# Substitutions in a minibinder against a cyclophilin-like domain

The target was a cyclophilin-like domain-containing protein from Staphylococcaceae.

Target sequence: MNTVKIKVEDTIFTANFFDNPTAIEIENLLPLKLTMKELNNNEKYYNFPQNFSKNPQFIKQINKGDIMLYQDNCLVIFYKDFTTNIQYTPIGKINNVENLGIIDNSSDISVSFII

Starting binder sequence: NPPTNNERMVIRLRGLGATAARIQKTLKSEVRDNKDYIAQMKTKLSELKESADAYEKKRRLYKRVIRLGKESIKDLKRLIRENRRRVREERRQQ

Predicted complex (target, then binder):
């Protein structure tokens, strides 16, 4: 696992990116500053213009702080717990989830991913 | 021909009940996001310009993703033009 800093406004989160091929491909693009959009009152997402390798898995239980790839190109940060039948490729997990309330809103957010 | 990732996004949004006007705004925001992403990759490429050595792999990566970003913008602009008729149609019905 590799530690990535995730900065939203004045808050810095740490996340662990997994050692799978997909997470490594995304890590190789960092640092990045992304405008992430809201969906379903539980996620912020960003659509990359390119595809990554993927290994979609049935997760079932999503937990706040989970970072996933949806389909081929959509990076997702989840900020709520819920269950789902949607498959994702696991990318990483935010460690200090107690502060994620700052992104629990309907707004686009600017997210900086820093190695 | 399989749908592009951007076409999949539009299909998903329609399935969630998004209006044509909402989809138009989303498509335009995706164009801005892709332009910003390309700018970030160009900056990374410029930073490697002075070093010709062990970074060849990253140089090839950044050039590839810049090309794919430009292709995505072209695809998004096509979808924006196509969706314009639906926006006009929905406005006349409302």
């Amino acid at each position: 696992m590799n530690t990535v800093k995730i900065k939203v406004e004045d808050t810095i989160f740490t996340a662990n990116f997994f050692d799978n091929p997909t997470a490594i491909e995304i890590e190789n693009l960092l640092p990045l500053k992304l405008t992430m959009k809201e969906l379903n009152n539980n996620e912020k997402y960003y659509n990359f213009p390119q595809n990554f390798s993927k290994n979609p898995q049935f997760i079932k239980q999503i937990n706040k702080g989970d970072i996933m790839l949806y389909q081929d190109n959509c990076l997702v940060i989840f900020y709520k717990d819920f269950t789902t039948n949607i498959q994702y490729t696991p990318i990483g997990k935010i460690n200090n989830v107690e502060n994620l309330g700052i992104i629990d809103n309907s707004s686009d957010i600017s997210v900086s991913f820093i190695i | 021909n399989p749908p592009t990732n951007n076409e999949r996004m539009v299909i998903r949004l329609r399935g969630l009940g998004a209006t044509a006007a909402r989809i138009q705004k989303t498509l335009k925001s995706e164009v801005r996001d892709n332009k910003d992403y390309i700018a970030q990759m160009k900056t990374k490429l410029s930073e490697l310009k002075e070093s010709a050595d062990a970074y060849e792999k990253k140089r090839r990566l950044y050039k590839r993703v810049i090309r794919l970003g430009k292709e995505s913008i072209k695809d998004l602009k096509r979808l924006i033009r196509e969706n314009r008729r639906r926006v006009r149609e929905e406005r006349r019905q409302q």

All structures were computer models, and every effect on binding was predicted from them rather than measured.

## 1. R12L/Q40I/K44A

R12L/Q40I/K44A was likely a large setback from the starting design, which served as the first reference. In that binder, R12 on helix 1 rested against target Y70. On helix 2, Q40 hydrogen-bonded to the target backbone at K33, and K44 did so at L29 and P31. The mutant could not be placed reliably on the target, so its contacts were unknown. Isoleucine and alanine side chains cannot form hydrogen bonds, which may account for part of the decline.

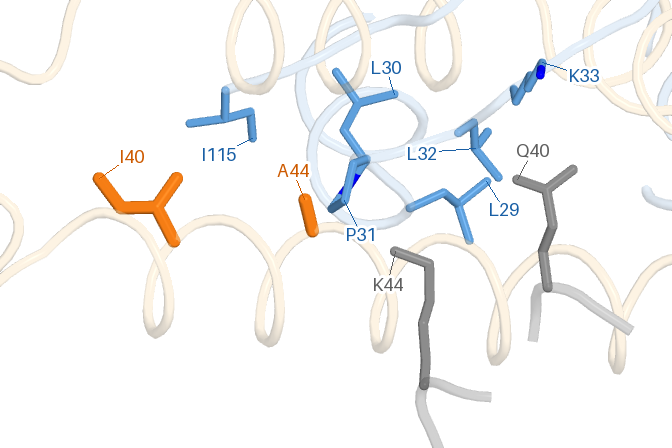
Q40I and K44A near target L29, P31 and K33, with the mutant laid onto the reference pose, old side chains in gray, new ones in orange and target residues in blue. Each close-up shows one of several predicted models, with close polar atoms joined by dashes; some don't hold up in repeat predictions, and the text doesn't count them.

## 2. R12K/Q40R/V65L

Relative to the reference, R12K/Q40R/V65L made the predicted interaction weaker. Binder R12 had touched target Y70, Q40 had met target K33, and V65 on helix 3 had lain against target Q50. No dependable model of the new complex emerged. An arginine beside target K33 could have brought like charges together, although the three substitutions were not separated.

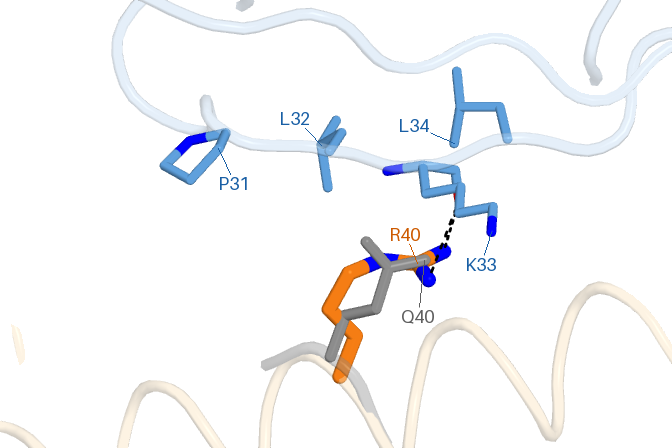
Q40R beside target P31, L32, K33 and L34.

## 3. N5E/S29Q

The binder received N5E/S29Q, and the computed outcome for binding was a decline. In the reference, N5 hydrogen-bonded to target N51 and touched target N73, while S29 hydrogen-bonded to target K37. The mutant's position was uncertain. Both replacements were longer, and glutamate added a charge, so either might have disturbed a closely fitted polar contact.

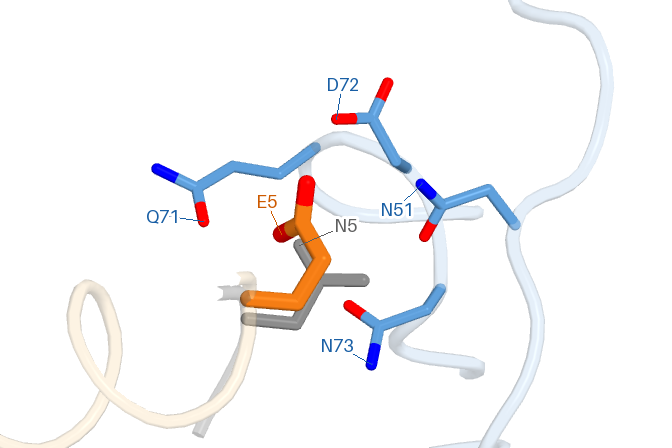
N5E near target N51, D72 and N73.

## 4. D33F/Y37R/S72A

D33F/Y37R/S72A was predicted to be strongly affinity-reducing. Binder D33 had formed a salt bridge with target K37 and leaned on target Y46, and S72 had touched target P49. Binder Y37 had nestled among target L32, F48, P49 and Q50, hydrogen-bonding to the last. The mutant had no trustworthy placement. Removing the acid and putting a charge into the largely nonpolar tyrosine site were both plausible causes.

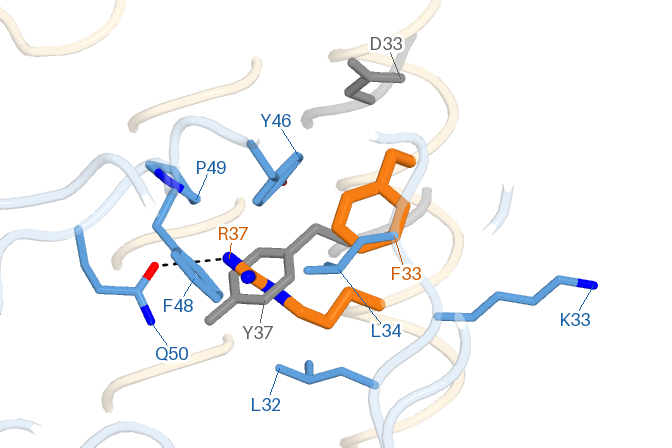
Y37R and D33F with target L32, Y46, F48, P49 and Q50.

## 5. D33S/N34M/L61M

With D33S/N34M/L61M, the complex was expected to form about as readily as before. Binder S33 kept a hydrogen bond to target K37 in place of the salt bridge, M34 pressed on target P49 where asparagine had only grazed it, and M61 preserved the contact with target L29. Elsewhere, binder R8, L16 and L68 gained contacts with target Q71, L39 and P49, respectively, while S29 lost its bond to target K37 and Y37 its packing against target Q50. Gains and losses may have cancelled, and the starting design remained the reference.

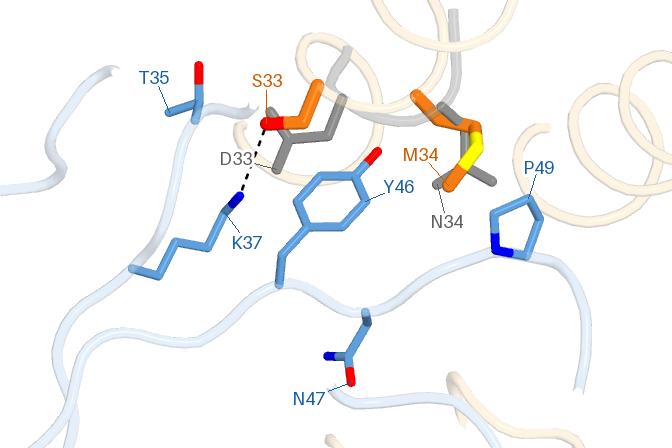
D33S and N34M near target K37, Y46 and P49.

## 6. N5L/R8H/Q40Y

N5L/R8H/Q40Y was likely a severe setback. It altered three polar links at once: binder N5 to target N51, the salt bridge from R8 to target D72, and Q40 to the backbone of target K33. The modelling did not settle on a bound arrangement. Leucine has no side-chain hydrogen-bonding group, and histidine is shorter than arginine and usually neutral, so helix 1 may have lost much of its hold.

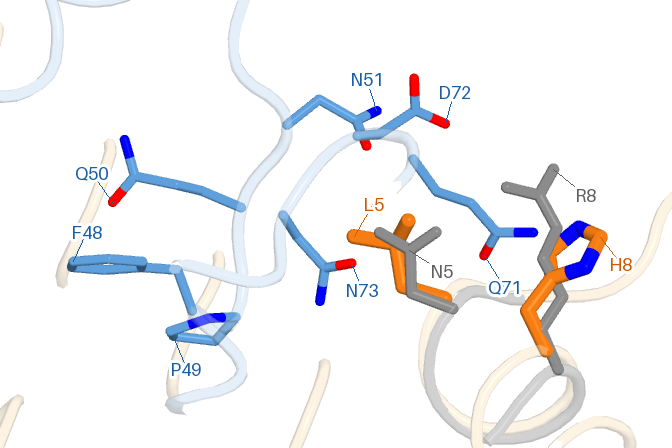
N5L and R8H near target N51, D72 and N73.

## 7. A18F/L61M/V65N

Compared with the reference, A18F/L61M/V65N made the modelled interaction much stronger. Binder A18, in a loop, had made no lasting contact, whereas F18 reached target L39, as binder L16 now did too. M61 retained the contact with target L29, and N65 hydrogen-bonded to target Q50, against which valine had merely rested.

Covering a leucine with nonpolar groups and pairing one amide with another both made chemical sense. L61M and the L16 contact had appeared in mutant 5 without net benefit, which hinted at A18F or V65N, though neither was isolated. All three substitutions were carried forward in the new reference.

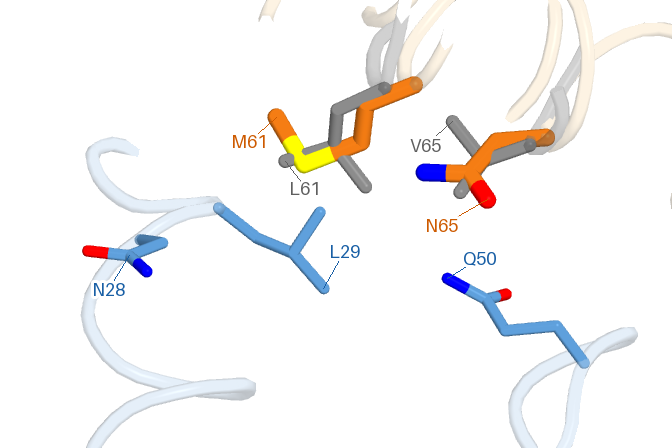
L61M and V65N beside target N28, L29 and Q50.

## 8. R8N/R12K

Helix 1 was given R8N/R12K, and predicted binding declined steeply. Binder N8 made no persistent contact, so the salt bridge to target D72 was gone, while K12 still lay against target Y70 as arginine had. The lost charge pair was the more evident explanation, although lysine may also have been an imperfect stand-in for the flat guanidinium group beside an aromatic ring.

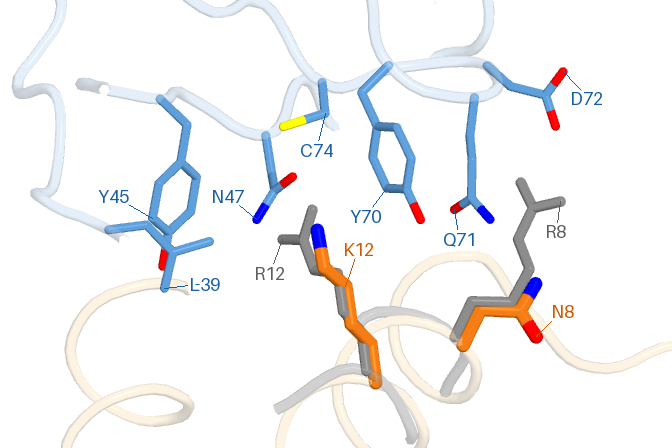
R12K and R8N with target Y70, Q71 and D72.

## 9. K44L/M61R

The prediction classed K44L/M61R as strongly affinity-reducing. Binder L44 touched target P31 but could not reproduce lysine's hydrogen bonds to the backbone of target L29 and P31. R61 gave up methionine's contact with target L29. Backbone carbonyls favor a hydrogen-bond donor and a leucine side chain favors a nonpolar neighbor, so each substitution appeared mismatched to its site.

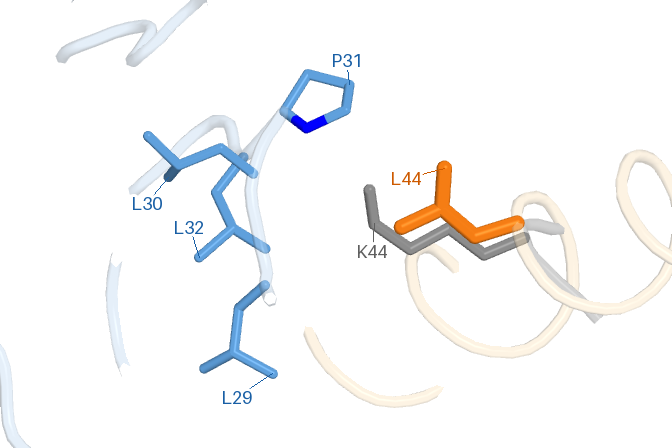
K44L beside target L29, L30, P31 and L32.

## 10. L13F/E30D/M61Y

After L13F/E30D/M61Y, the complex was predicted to form less readily. Binder F13, like leucine, only brushed the target, and D30 kept the salt bridge to target K37. Y61 retained the contact with target L29, added packing against target N28 and Q50, and hydrogen-bonded to Q50 and the backbone of target E25.

Other packing contacts appeared too, but binder L16 left target L39, D33 left target Y46, and Y37 lost its hydrogen bond to target Q50. The new contacts apparently did not repay the loss of established ones.

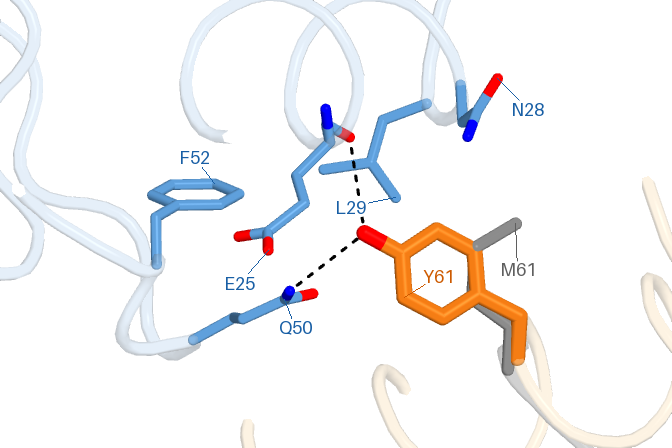
M61Y among target E25, N28, L29 and Q50.

## 11. I11L/E30D

I11L/E30D was likely a setback. Binder position 11 made no regular contact with either side chain, and D30 again paired with target K37. Binder M9, R12 and N65 gained contacts with target Y45, E43 and Q50, respectively, yet D33 came away from target Y46, as in mutant 10. The shorter acid may have maintained its salt bridge at the price of shifting helix 2, although an effect of I11L could not be excluded.

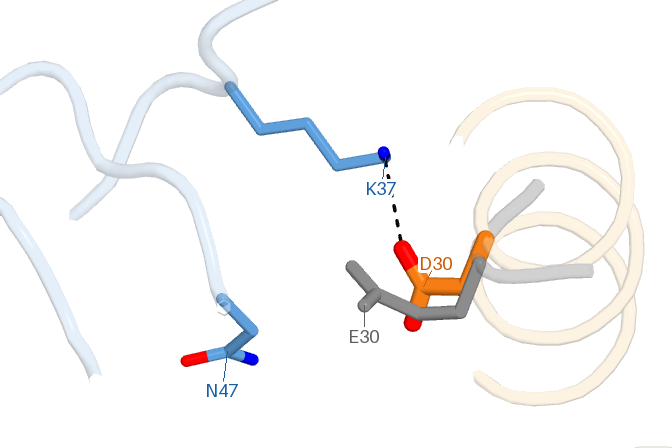
E30D near target K37 and N47.

## 12. E30F/Y37A/L68F

Relative to the reference, E30F/Y37A/L68F made the computed interaction far weaker. Binder E30 had paired with target K37, L68 had touched target Q50, and Y37 had filled the site lined by target L32, F48, P49 and Q50. The new complex was too uncertain for contacts to be assigned. As in mutant 4, the tyrosine and an acidic partner of target K37 were removed together, so their costs could not be told apart.

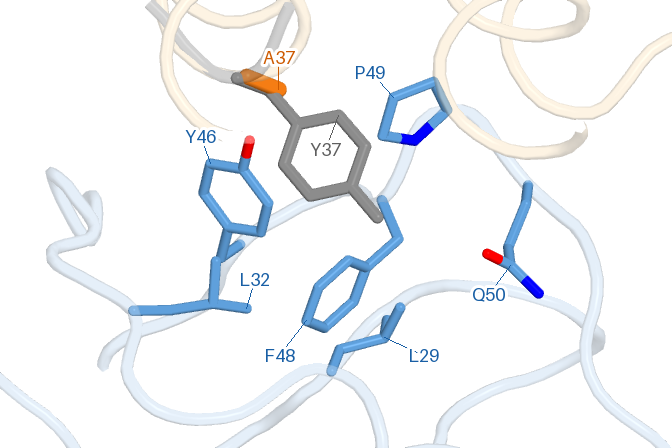
Y37A with target L32, F48, P49 and Q50.

## 13. M9L/E30W/M61Q

M9L/E30W/M61Q was introduced, and the expected result was a decline in binding. Binder L9 settled against target N47 and Y70, where methionine had only skimmed N47. W30 exchanged the salt bridge to target K37 for packing and a hydrogen bond with target Y45, and Q61 lost hold of target L29. Several neighboring contacts formed, but binder Y37 no longer packed against target Q50. The lost charge pair and packing may have outweighed the additions.

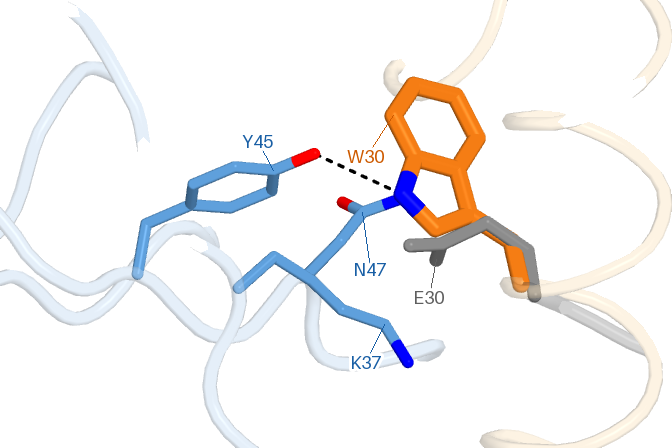
E30W near target K37, Y45 and N47.

## 14. T26D/E30Y/K44F

T26D/E30Y/K44F was computed to be sharply affinity-reducing. Binder D26 lost threonine's contact with target K37 despite its complementary charge. Y30 lay against target K37 and Y45 and hydrogen-bonded to the latter, but offered no salt bridge. F44 rested on target P31 without lysine's backbone hydrogen bonds, and Y37 again lost its packing against target Q50. Aromatic surface seemed a poor replacement for the charged groups at binder positions 30 and 44.

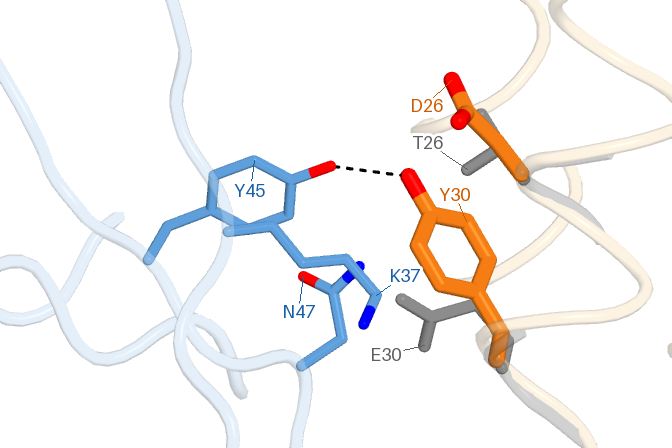
E30Y and T26D near target K37, Y45 and N47.

## 15. E30D/S72W

With E30D/S72W, the complex was expected to form much less readily. Binder D30 preserved the salt bridge to target K37, and W72 spread over target P49, Q50 and N73, where serine had touched only P49. Binder N34 gained packing against target P49, but D33 lost its packing against target Y46 and Y37 against target Q50. The decline exceeded those of the earlier E30D mutants, suggesting that tryptophan crowded the region around Y37.

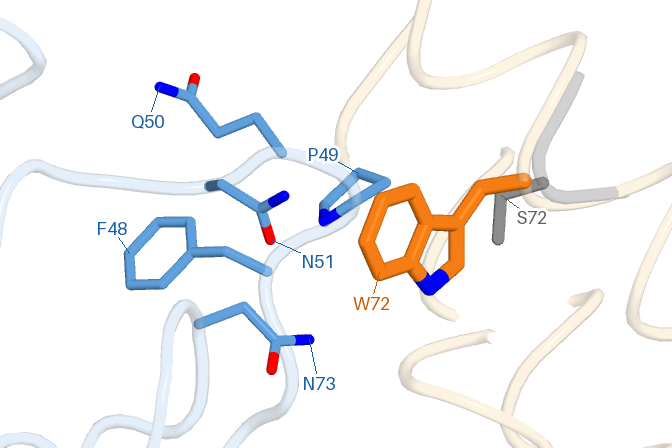
S72W beside target P49, Q50 and N73.

## 16. L27M/K57Q

L27M/K57Q was likely a large improvement. Neither binder position 27 on helix 2 nor position 57 on helix 3 made a sustained target contact, before or after. The only contact gained was packing of binder N65 against target Q50, and the contacts did not explain so large an effect. A subtle adjustment of the helical bundle was possible but unproven. Both substitutions were kept, and this mutant became the reference.

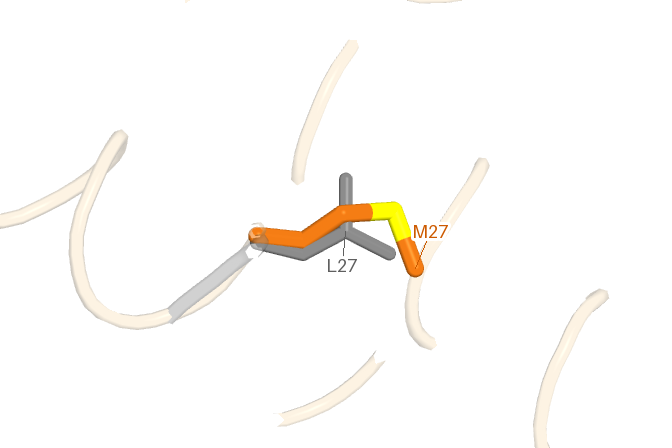
L27M in the binder, with no target residue near enough to be drawn.

## 17. N5D/N6F/N65T

Against the new reference, N5D/N6F/N65T made the predicted interaction much weaker. Binder N5 had engaged target N51 and N73, N65 had both bonded to and rested against target Q50, and N6 had had no stable partner. No reliable binding geometry was obtained. Aspartate lacks asparagine's donor group and threonine has less reach, so either amide contact could have suffered, while the effect of the added phenylalanine remained unknown.

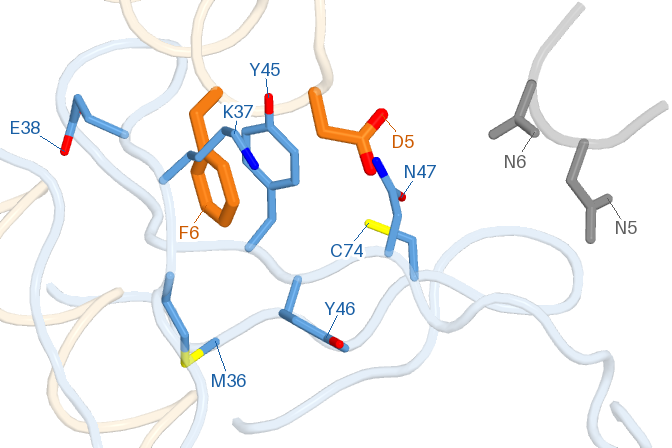
N5D and N6F, with the mutant laid onto the reference pose and target K37, Y45, Y46 and N47 among the residues drawn.

## 18. M9L/K44V

The binder was altered by M9L/K44V, and modelled binding fell sharply. Binder position 9 stayed at the fringe of the interface near target N47. V44 made no consistent contact, leaving the backbone of target L29 and P31 without lysine's hydrogen bonds, and N65 lost its packing against target Q50. Because little changed at position 9, the loss of lysine was the likelier cause, though it was not tested alone.

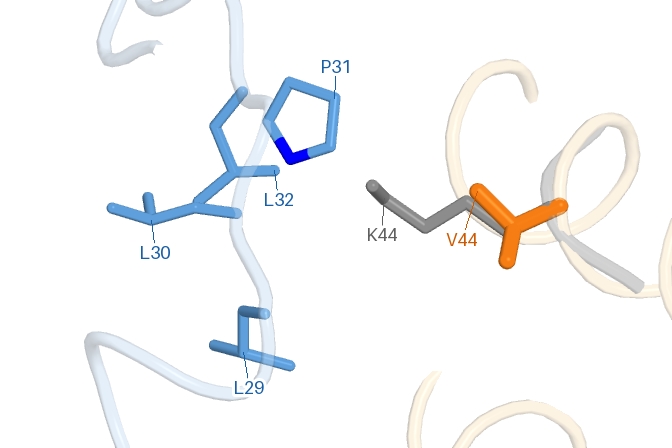
K44V beside target L29, L30, P31 and L32.

## 19. M9G/N34G/K44L

M9G/N34G/K44L was predicted to reduce affinity greatly. The glycines removed glancing contacts with target N47 and P49, and L44 only grazed target L29 and P31, to which lysine had hydrogen-bonded. Binder R12 gained a salt bridge to target E43, but E30 lost its salt bridge to target K37 and its hydrogen bond to target N47, and D33 shifted its packing from target Y46 to T35. Glycine may have loosened the helices, compounding the loss of K44.

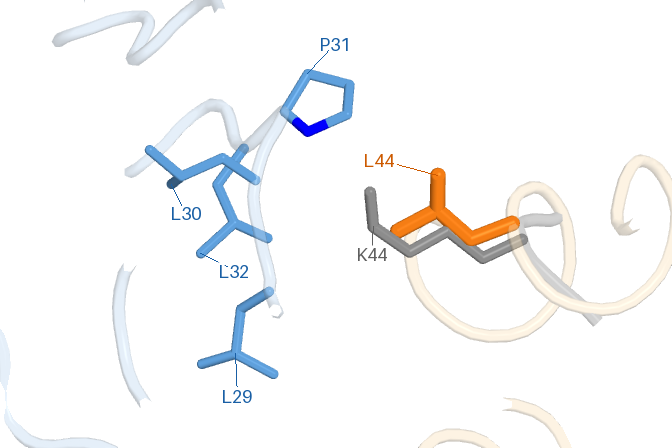
K44L with target L29, L30, P31 and L32.

## The final design and what the target favored

The best design overall was mutant 16, which carried A18F/L27M/K57Q/L61M/V65N. It was predicted to bind far better than the starting design, and its interface was modelled with confidence.

Final binder sequence: NPPTNNERMVIRLRGLGFTAARIQKTMKSEVRDNKDYIAQMKTKLSELKESADAYEQKRRMYKRNIRLGKESIKDLKRLIRENRRRVREERRQQ

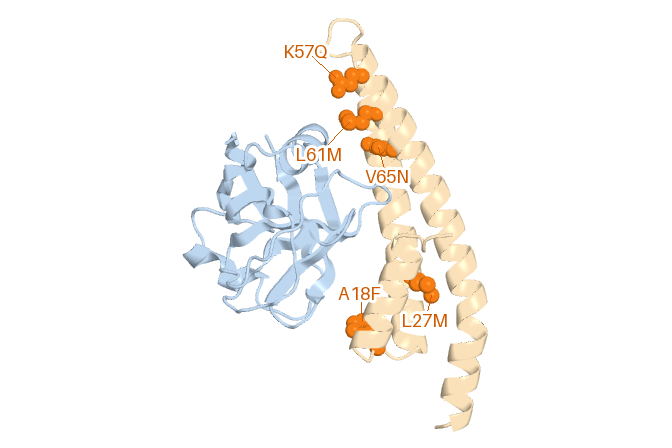
The whole final complex, with the target in pale blue, the binder in pale orange and the side chains that differ from the start as orange spheres.

Every mutant combined substitutions, so preferences at single positions were inferences. The predictions favored an aromatic residue, binder Y37, against target L32, F48, P49 and Q50, supported by well-placed charges: R8 opposite target D72, E30 and D33 around target K37, and K44 donating hydrogen bonds to the backbone of target L29 and P31. Binder N5, R12, S29 and Q40 supplied further hydrogen bonds to target N51, Y70, K37 and the K33 backbone, respectively. Serine was tolerated at binder position 33 in one combination.

The favored design also covered the target's leucines with nonpolar side chains, binder L16 and F18 on target L39 and M61 on target L29, and offered the amide of N65 to target Q50. Binder M27 and Q57 helped as a pair without steadily touching the target.

The predictions disfavored mutants with a nonpolar residue at binder position 44, a shorter acid or an aromatic ring at 30, arginine, glutamine or tyrosine at 61, tryptophan at 72, or replacements for N5, R8, R12, Y37 or Q40. Against this target, they favored added packing that left the existing salt bridges, backbone hydrogen bonds and Y37 contacts intact.